# Fitting a minibinder to a surface of strands and loops

How does a small protein grip a surface made partly of greasy side chains and partly of proline-rich loops, with histidines and charged groups mixed in? Covering the nonpolar atoms is generally favorable, but any polar group buried along the way loses its water and needs a new partner.

That is the problem posed by this site on a catechol 2,3-dioxygenase-like lactoylglutathione lyase family enzyme from Actinomycetospora. All structures and outcomes here are computed, not measured: each complex is predicted, and its interface is then scored.

Target sequence: MTSTDSRPAFGGFHHVAVTASDVETSVAWYQRVFGMDRLPPRFPHHGPDAKGYATVLVEPETGMCLAVEHHPDNDGVPADELRCGVDHIAFAMVSRDAMDSWASWLDSLGIAHSGVVDATDPAPYSALVFRDPDNVQLELFHMDQG

Starting minibinder, 70 residues: KKYEFKFKLPNVSIEVTEDSPEEVAEEQSKKINEIAKSQSAPMKKILFLLAFQVKMAVKYGLDSGIEEIQ

In silico complex, binder last:
Amino acid sequence: MTSTDSRPAFGGFHHVAVTASDVETSVAWYQRVFGMDRLPPRFPHHGPDAKGYATVLVEPETGMCLAVEHHPDNDGVPADELRCGVDHIAFAMVSRDAMDSWASWLDSLGIAHSGVVDATDPAPYSALVFRDPDNVQLELFHMDQG
Amino acid sequence: KKYEFKFKLPNVSIEVTEDSPEEVAEEQSKKINEIAKSQSAPMKKILFLLAFQVKMAVKYGLDSGIEEIQ
Repeated sequence: MTSTDSRPAFGGFHHVAVTASDVETSVAWYQRVFGMDRLPPRFPHHGPDAKGYATVLVEPETGMCLAVEHHPDNDGVPADELRCGVDHIAFAMVSRDAMDSWASWLDSLGIAHSGVVDATDPAPYSALVFRDPDNVQLELFHMDQG
Repeated sequence: KKYEFKFKLPNVSIEVTEDSPEEVAEEQSKKINEIAKSQSAPMKKILFLLAFQVKMAVKYGLDSGIEEIQ
């Protein structure tokens, strides 16, 4: 049967975009923390009234793409997950040991974070939260494939 | 005048020189598409995105990473 009554296929997340009050500060921060490579071109915003651009960071091993968005009219108000929108961005950790290694890495960079929090109910997982320069909530997350 | 695009990623190097930014954008896209055939899925995604962004930046007069030489 060649019915079209089911959802068409899609490929998951292609990229995530964060708005930055100072794009160059945030690009440098994400490069320092995550070791991403900056792609040389800027990506234009769409639409006739668009005034900004994105700078795209990539991580070649995972294929992760993060866009750091510049909006000339940005008001500089930090992110606040109490407002409706994206609450946080979670990054996958390859193992529980990686959680400890990343906590030490963030400490070495002088970046404040929650420490690794382990939980077992309803199933084992670990999380660590911290903030980007505009207070966007970031999370390192590990769950056993058990 | 000549225009050049140079960029490196782990195990990938791209260098193109042509007579205009538009030609650089097209030639880098061709080279990237060829290189991508032998790359992992994560690297293919990044390479296709790069080729696309260079073309878009040239089209919209944004900073494309293409440099005028001489």

The binder meets the target mainly through its first strand, its second helix and the loops that follow them. Each round makes one or more substitutions in the current lead, the best design so far. Target residues are always labelled as such, and all others belong to the binder.

## Round 1

Q: What does L to A at position 62 do?

A: Predicted affinity is essentially unchanged, and the starting design remains the current lead. L62 sits in a loop against target P44, and alanine keeps that contact, suggesting that leucine's extra carbons add little.

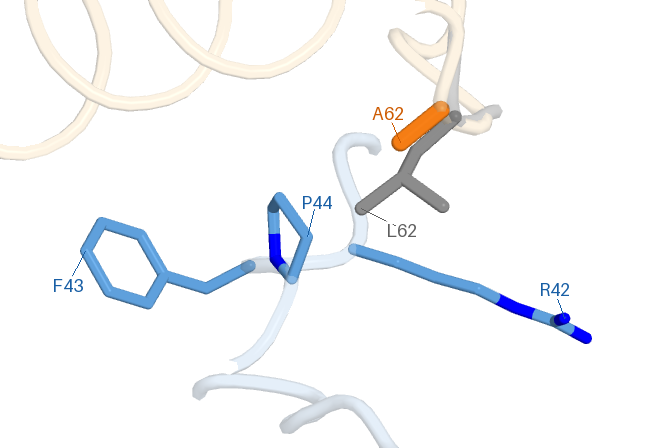
L to A at position 62 near target R42, F43 and P44, with the old side chain in gray, the new one in orange and target residues in blue. Only one of the repeated predictions is pictured each time, with dashes for its possible hydrogen bonds; the text counts only contacts that most of the models share.

## Round 2

Q: How does F to Q at position 5 fare?

A: Predicted affinity falls. F5, on the first strand, rests against target P40, while the glutamine variant cannot be placed with confidence. Aromatic rings stack well on proline, so a flexible amide is probably a poor replacement.

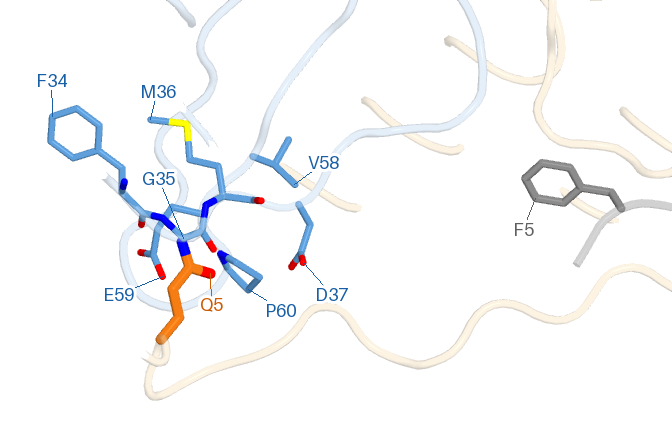
F to Q at position 5, laid onto the earlier design's pose, with target residues including D37, V58 and P60.

## Round 3

Q: What follows from K to D at position 45?

A: The substitution is predicted to impair binding. From the second helix, K45 lies against target H14 and hydrogen-bonds to the backbone of target H14 and G63. The variant's pose is uncertain, but a likely explanation is that aspartate is shorter and cannot donate those bonds.

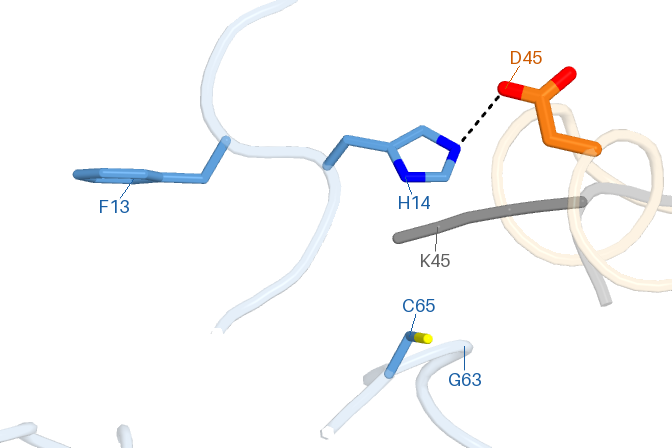
K to D at position 45, with target F13, H14, G63 and C65.

## Round 4

Q: What about D to Y at position 63?

A: This is a predicted loss. The loop residue D63 touches target R42, and their backbones share a hydrogen bond. No reliable pose emerges for tyrosine, though removing a negative charge beside arginine is a plausible cost.

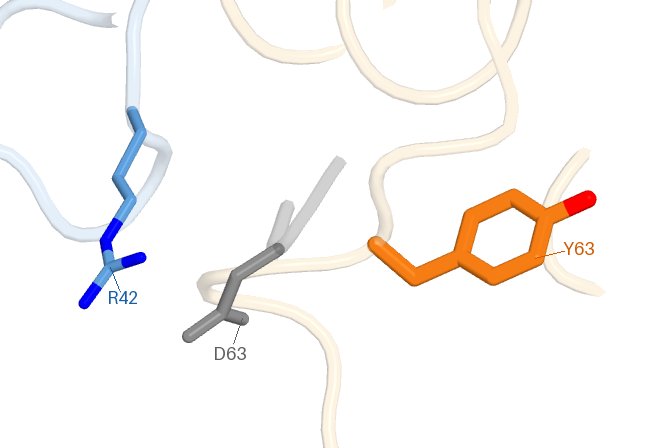
D to Y at position 63, with target R42.

## Round 5

Q: What happens with K to E at position 45, I to S at position 46, F to H at position 52 and G to S at position 65?

A: Predicted affinity decreases sharply. The set replaces the hydrogen-bonding K45 and two nonpolar side chains: I46, which meets target V58, P60 and G63, and F52, which meets target F43. G65 only grazes target P40. The new contacts are uncertain, and no single substitution can take the blame.

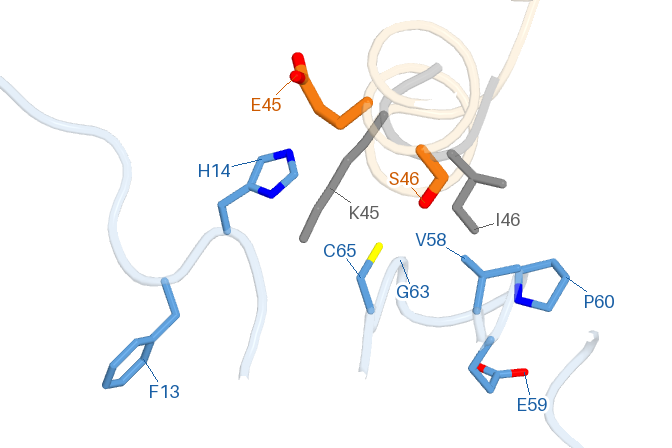
I to S at position 46 and K to E at position 45, laid onto the earlier design's pose, near target H14, V58, P60 and G63.

## Round 6

Q: How do I to L at position 46, Q to A at position 53, L to Q at position 62 and D to N at position 63 fare together?

A: The variant is inferior by the score. In the current lead, Q53 lies against target P41, F43 and V56, while I46, L62 and D63 make the contacts already described. Reshaping I46, shortening Q53 or neutralizing D63 could each matter, but the model is too uncertain to say.

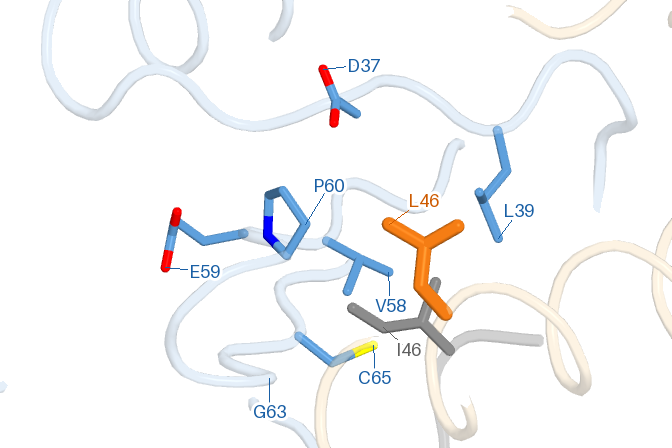
I to L at position 46, near target L39, V58, P60 and G63.

## Round 7

Q: What comes of L to Q at position 9 with F to W at position 52?

A: Predicted affinity decreases. L9 normally contacts target D37, and F52 contacts target F43. Added polarity on the strand or a larger ring on the helix may be responsible, though there is no dependable pose to check.

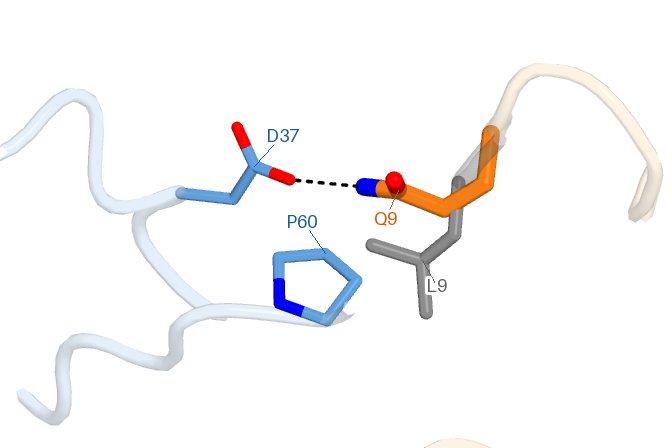
L to Q at position 9, with target D37 and P60.

## Round 8

Q: What is the effect of P to K at position 10 and P to V at position 42?

A: The pair is predicted to impair binding. The binder's P10 sits against target P60, and its P42 against target T62. Replacing prolines can loosen a backbone, but the variant's placement is unresolved and the cause stays open.

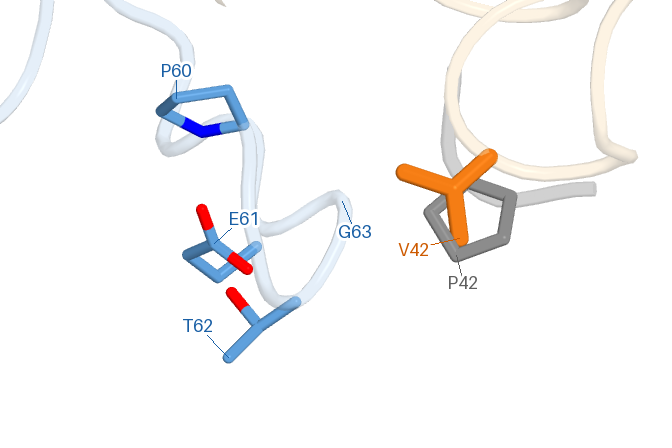
P to V at position 42, with target P60, E61, T62 and G63.

## Round 9

Q: How about V to I at position 54 and A to V at position 57?

A: The result is a predicted loss, so the starting design is still the current lead. V54 contacts target P41, and A57 just brushes target P41 and R42. Both substitutions add bulk to the helix, but without a trustworthy pose, crowding is only a guess.

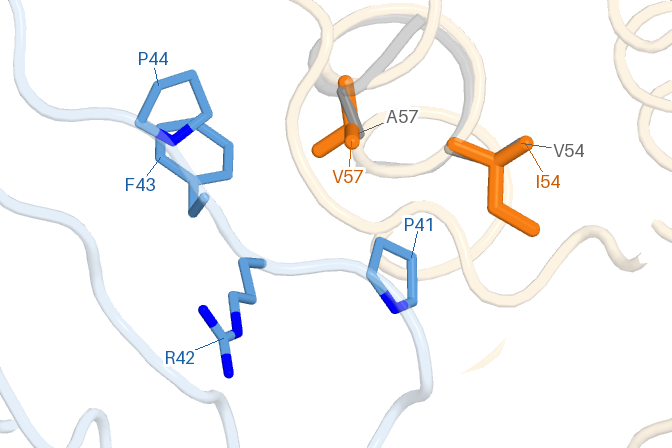
A to V at position 57 and V to I at position 54, with target P41, R42, F43 and P44.

## Round 10

Q: What does L to Y at position 49 do?

A: Predicted affinity rises, and this variant becomes the current lead. On the second helix, L49 touches target H14, L39 and C65. Tyrosine trades target L39 for target V56 while keeping the others, and M56 picks up target F43. The broad ring may fit this largely nonpolar patch more fully.

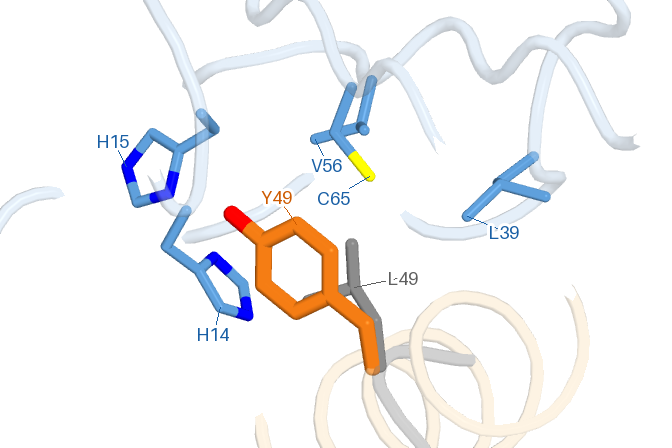
L to Y at position 49, with target H14, H15, L39, V56 and C65.

## Round 11

Q: And Y to Q at position 49?

A: Predicted affinity falls steeply, so Y49 stays. Tyrosine lies against target H14, V56 and C65, whereas the glutamine variant has no well-defined placement. Both side chains can form hydrogen bonds, which suggests that nonpolar bulk is what glutamine lacks.

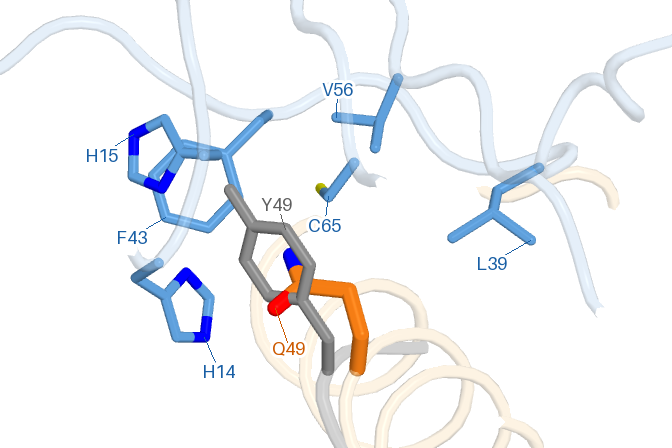
Y to Q at position 49, near target H14, H15, F43, V56 and C65.

## Round 12

Q: What results from F to M at position 7, P to I at position 42, L to E at position 50 and S to D at position 64?

A: This is a large predicted loss. In the current lead, F7 covers target L39 and P40, L50 covers target L39 and P41, P42 meets target T62, and S64 hardly reaches the target. A charge at the greasy position 50 is a natural suspect, but it is not tested alone and the variant's geometry is uncertain.

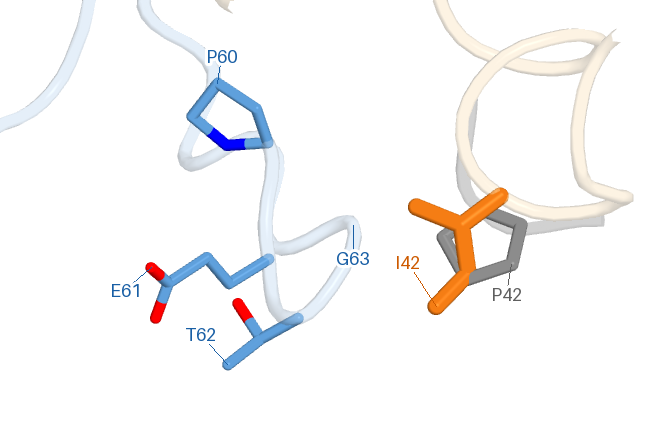
P to I at position 42, with target P60, E61, T62 and G63.

## Round 13

Q: How does D to L at position 63 fare?

A: It is inferior by the score. Leucine makes no lasting target contact, and S64 takes over touching target R42 and bonding to its backbone. Elsewhere, L9 replaces P10 against target P60. These shifts apparently do not compensate, which fits round 4 in suggesting that aspartate itself matters.

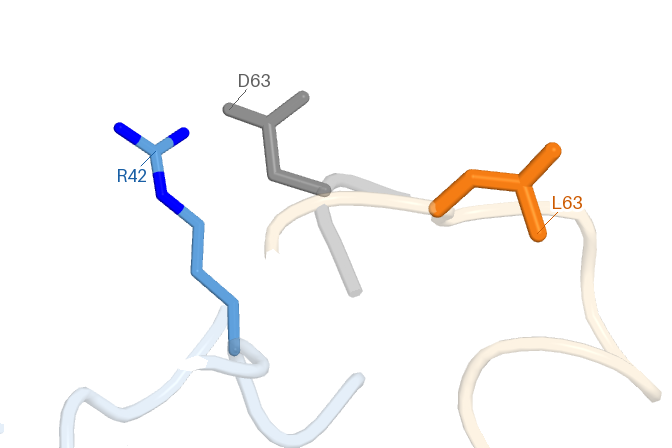
D to L at position 63, with target R42.

## Round 14

Q: What follows from M to E at position 56?

A: The substitution is predicted to improve binding and joins Y49 in the current lead. Like methionine, glutamate lies against target F43 and P44, but it also hydrogen-bonds to target H46. The benefit probably comes from a carbon stem that preserves the packing while the charged tip finds a partner.

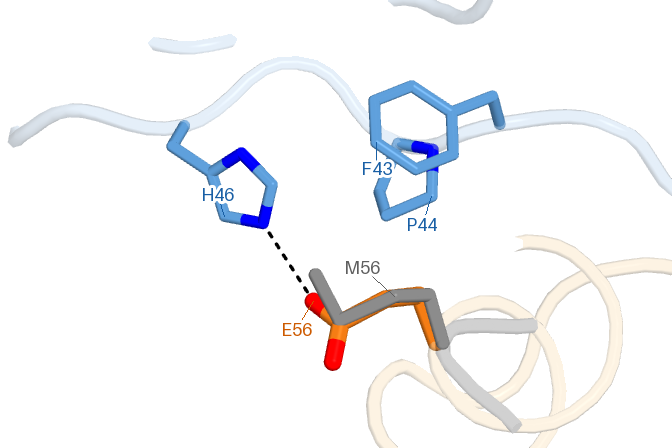
M to E at position 56, with target F43, P44 and H46.

## Round 15

Q: What about P to L at position 42 with Q to M at position 53?

A: Predicted affinity decreases greatly, and neither is kept. Locally, little changes: L42 keeps target T62 and adds target G63, and M53 touches target P41, F43 and V56 just as glutamine does. Farther away, target R42 loses both a contact with L62 and a salt bridge with D63. That disturbance may explain the result, though either substitution could cause it.

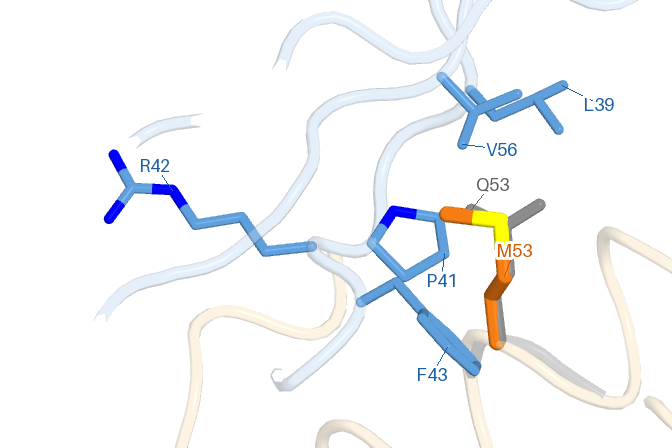
Q to M at position 53, with target L39, P41, R42, F43 and V56.

## Round 16

Q: What happens with P to K at position 10, Q to G at position 53, V to L at position 54 and Y to H at position 60?

A: Predicted affinity increases, and all four enter the current lead. K10 still touches target P60, and H60 keeps target P44 but loses target H46. G53 and L54 only skim the surface around target P41, where their predecessors pack.

Elsewhere, L9 gains target P60, P42 gains target E61 and Y49 gains target F43, while I46 loses target G63 and E56 loses target F43. Removing the side chain at position 53 may let the helix settle differently, but the credit belongs to the set.

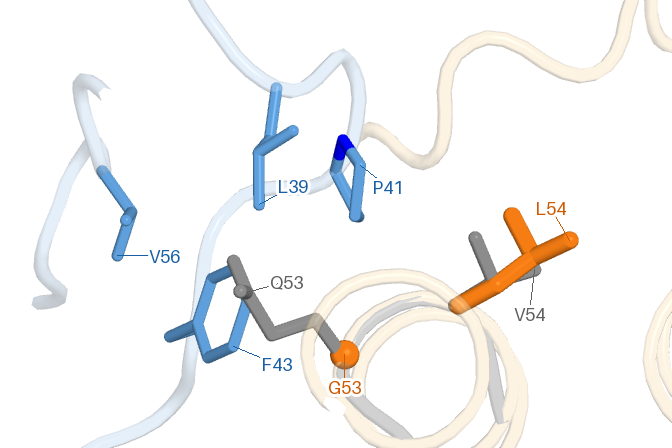
Q to G at position 53 and V to L at position 54, with target L39, P41, F43 and V56.

## Round 17

Q: What is the effect of Q to A at position 28 and F to N at position 48?

A: The pair brings a predicted gain and is carried forward. Position 28 is on the first helix and position 48 on the second, and neither holds a consistent target contact before or after. The contacts do not explain this result.

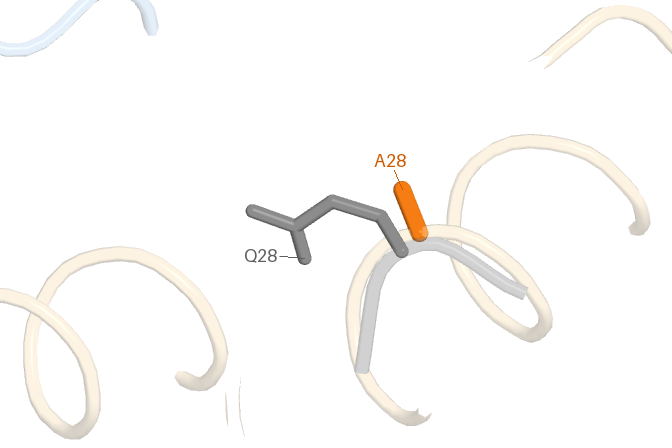
Q to A at position 28, with no target residue close enough to be drawn.

## Round 18

Q: How do I to M at position 46, Y to R at position 49, H to G at position 60 and L to Y at position 62 fare together?

A: The variant is far inferior by the score and is set aside. M46 adds target E59 and G63, and R49 hydrogen-bonds to target H15 while trading target H14 for target L39. However, G60 and E56 lose target P44, Y62 loses target R42, L50 loses target L39 and F52 loses target F43. Thinner packing along that loop, or a charge on a greasy patch, may outweigh the new contacts.

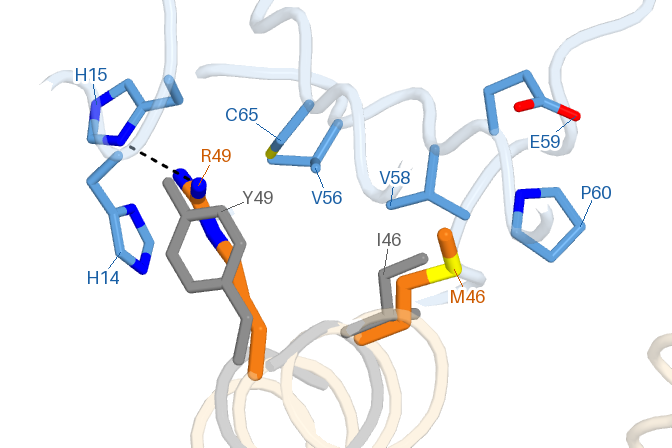
Y to R at position 49 and I to M at position 46, near target H14, H15, V56, V58, P60 and C65.

## Round 19

Q: What does Y to I at position 49 do?

A: Predicted affinity holds about level, and the current lead keeps tyrosine. Isoleucine retains target H14, F43 and C65, gives up target H15 and V56, and picks up target L39 as L50 loses it. In this version of the binder, a nonpolar side chain seems sufficient even without a ring.

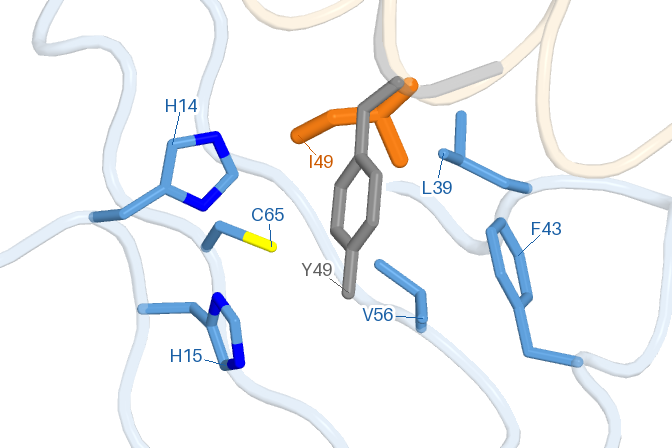
Y to I at position 49, with target H14, H15, L39, F43, V56 and C65.

## What this target wants

The best design is the one from round 17. It is far superior to the start by the score, and its interface is predicted with confidence. It carries K10, A28, N48, Y49, G53, L54, E56 and H60.

Final sequence: KKYEFKFKLKNVSIEVTEDSPEEVAEEASKKINEIAKSQSAPMKKILNYLAFGLKEAVKHGLDSGIEEIQ

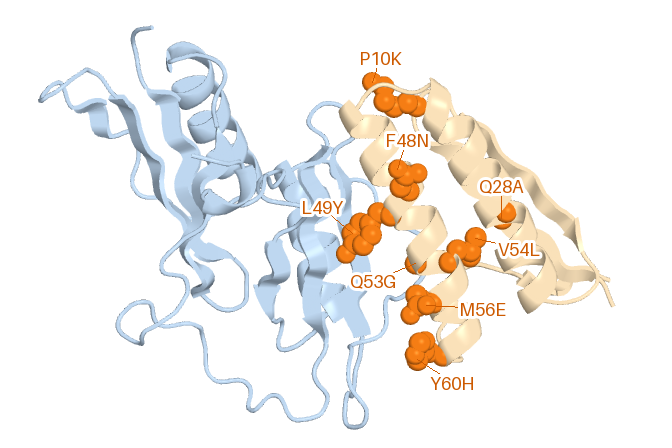
The whole final complex, with the target in pale blue, the binder in pale orange and side chains that differ from the start as orange spheres.

The predictions favor a helix with a nonpolar center. Position 49 wants a sizeable hydrophobic side chain facing target H14, F43 and C65: tyrosine improves on leucine, and isoleucine later matches tyrosine. Around it, I46 covers target V58 and P60, L50 covers target L39 and P41, and F52 meets target F43, while F5 and F7 lie against target P40. Of these supporting residues, only F5 is tested alone.

The favored polar residues have specific partners. Position 45 suits lysine, a long donor that reaches the backbone of target H14 and G63, and position 63 suits aspartate beside target R42. Glutamate is preferred to methionine at position 56, although its bond to target H46 is absent from the final model. That model also pairs K10 with target E61 in a salt bridge whose separate value is untested. Position 62 tolerates alanine in the starting design, and position 53 accepts glycine alongside other substitutions.

The predictions argue against glutamine at position 5 or 49, reversing the charge at position 45, and replacing D63 with a bulky uncharged residue. They also disfavor combinations that add local contacts while giving up the hold on the target loop from L39 to P44.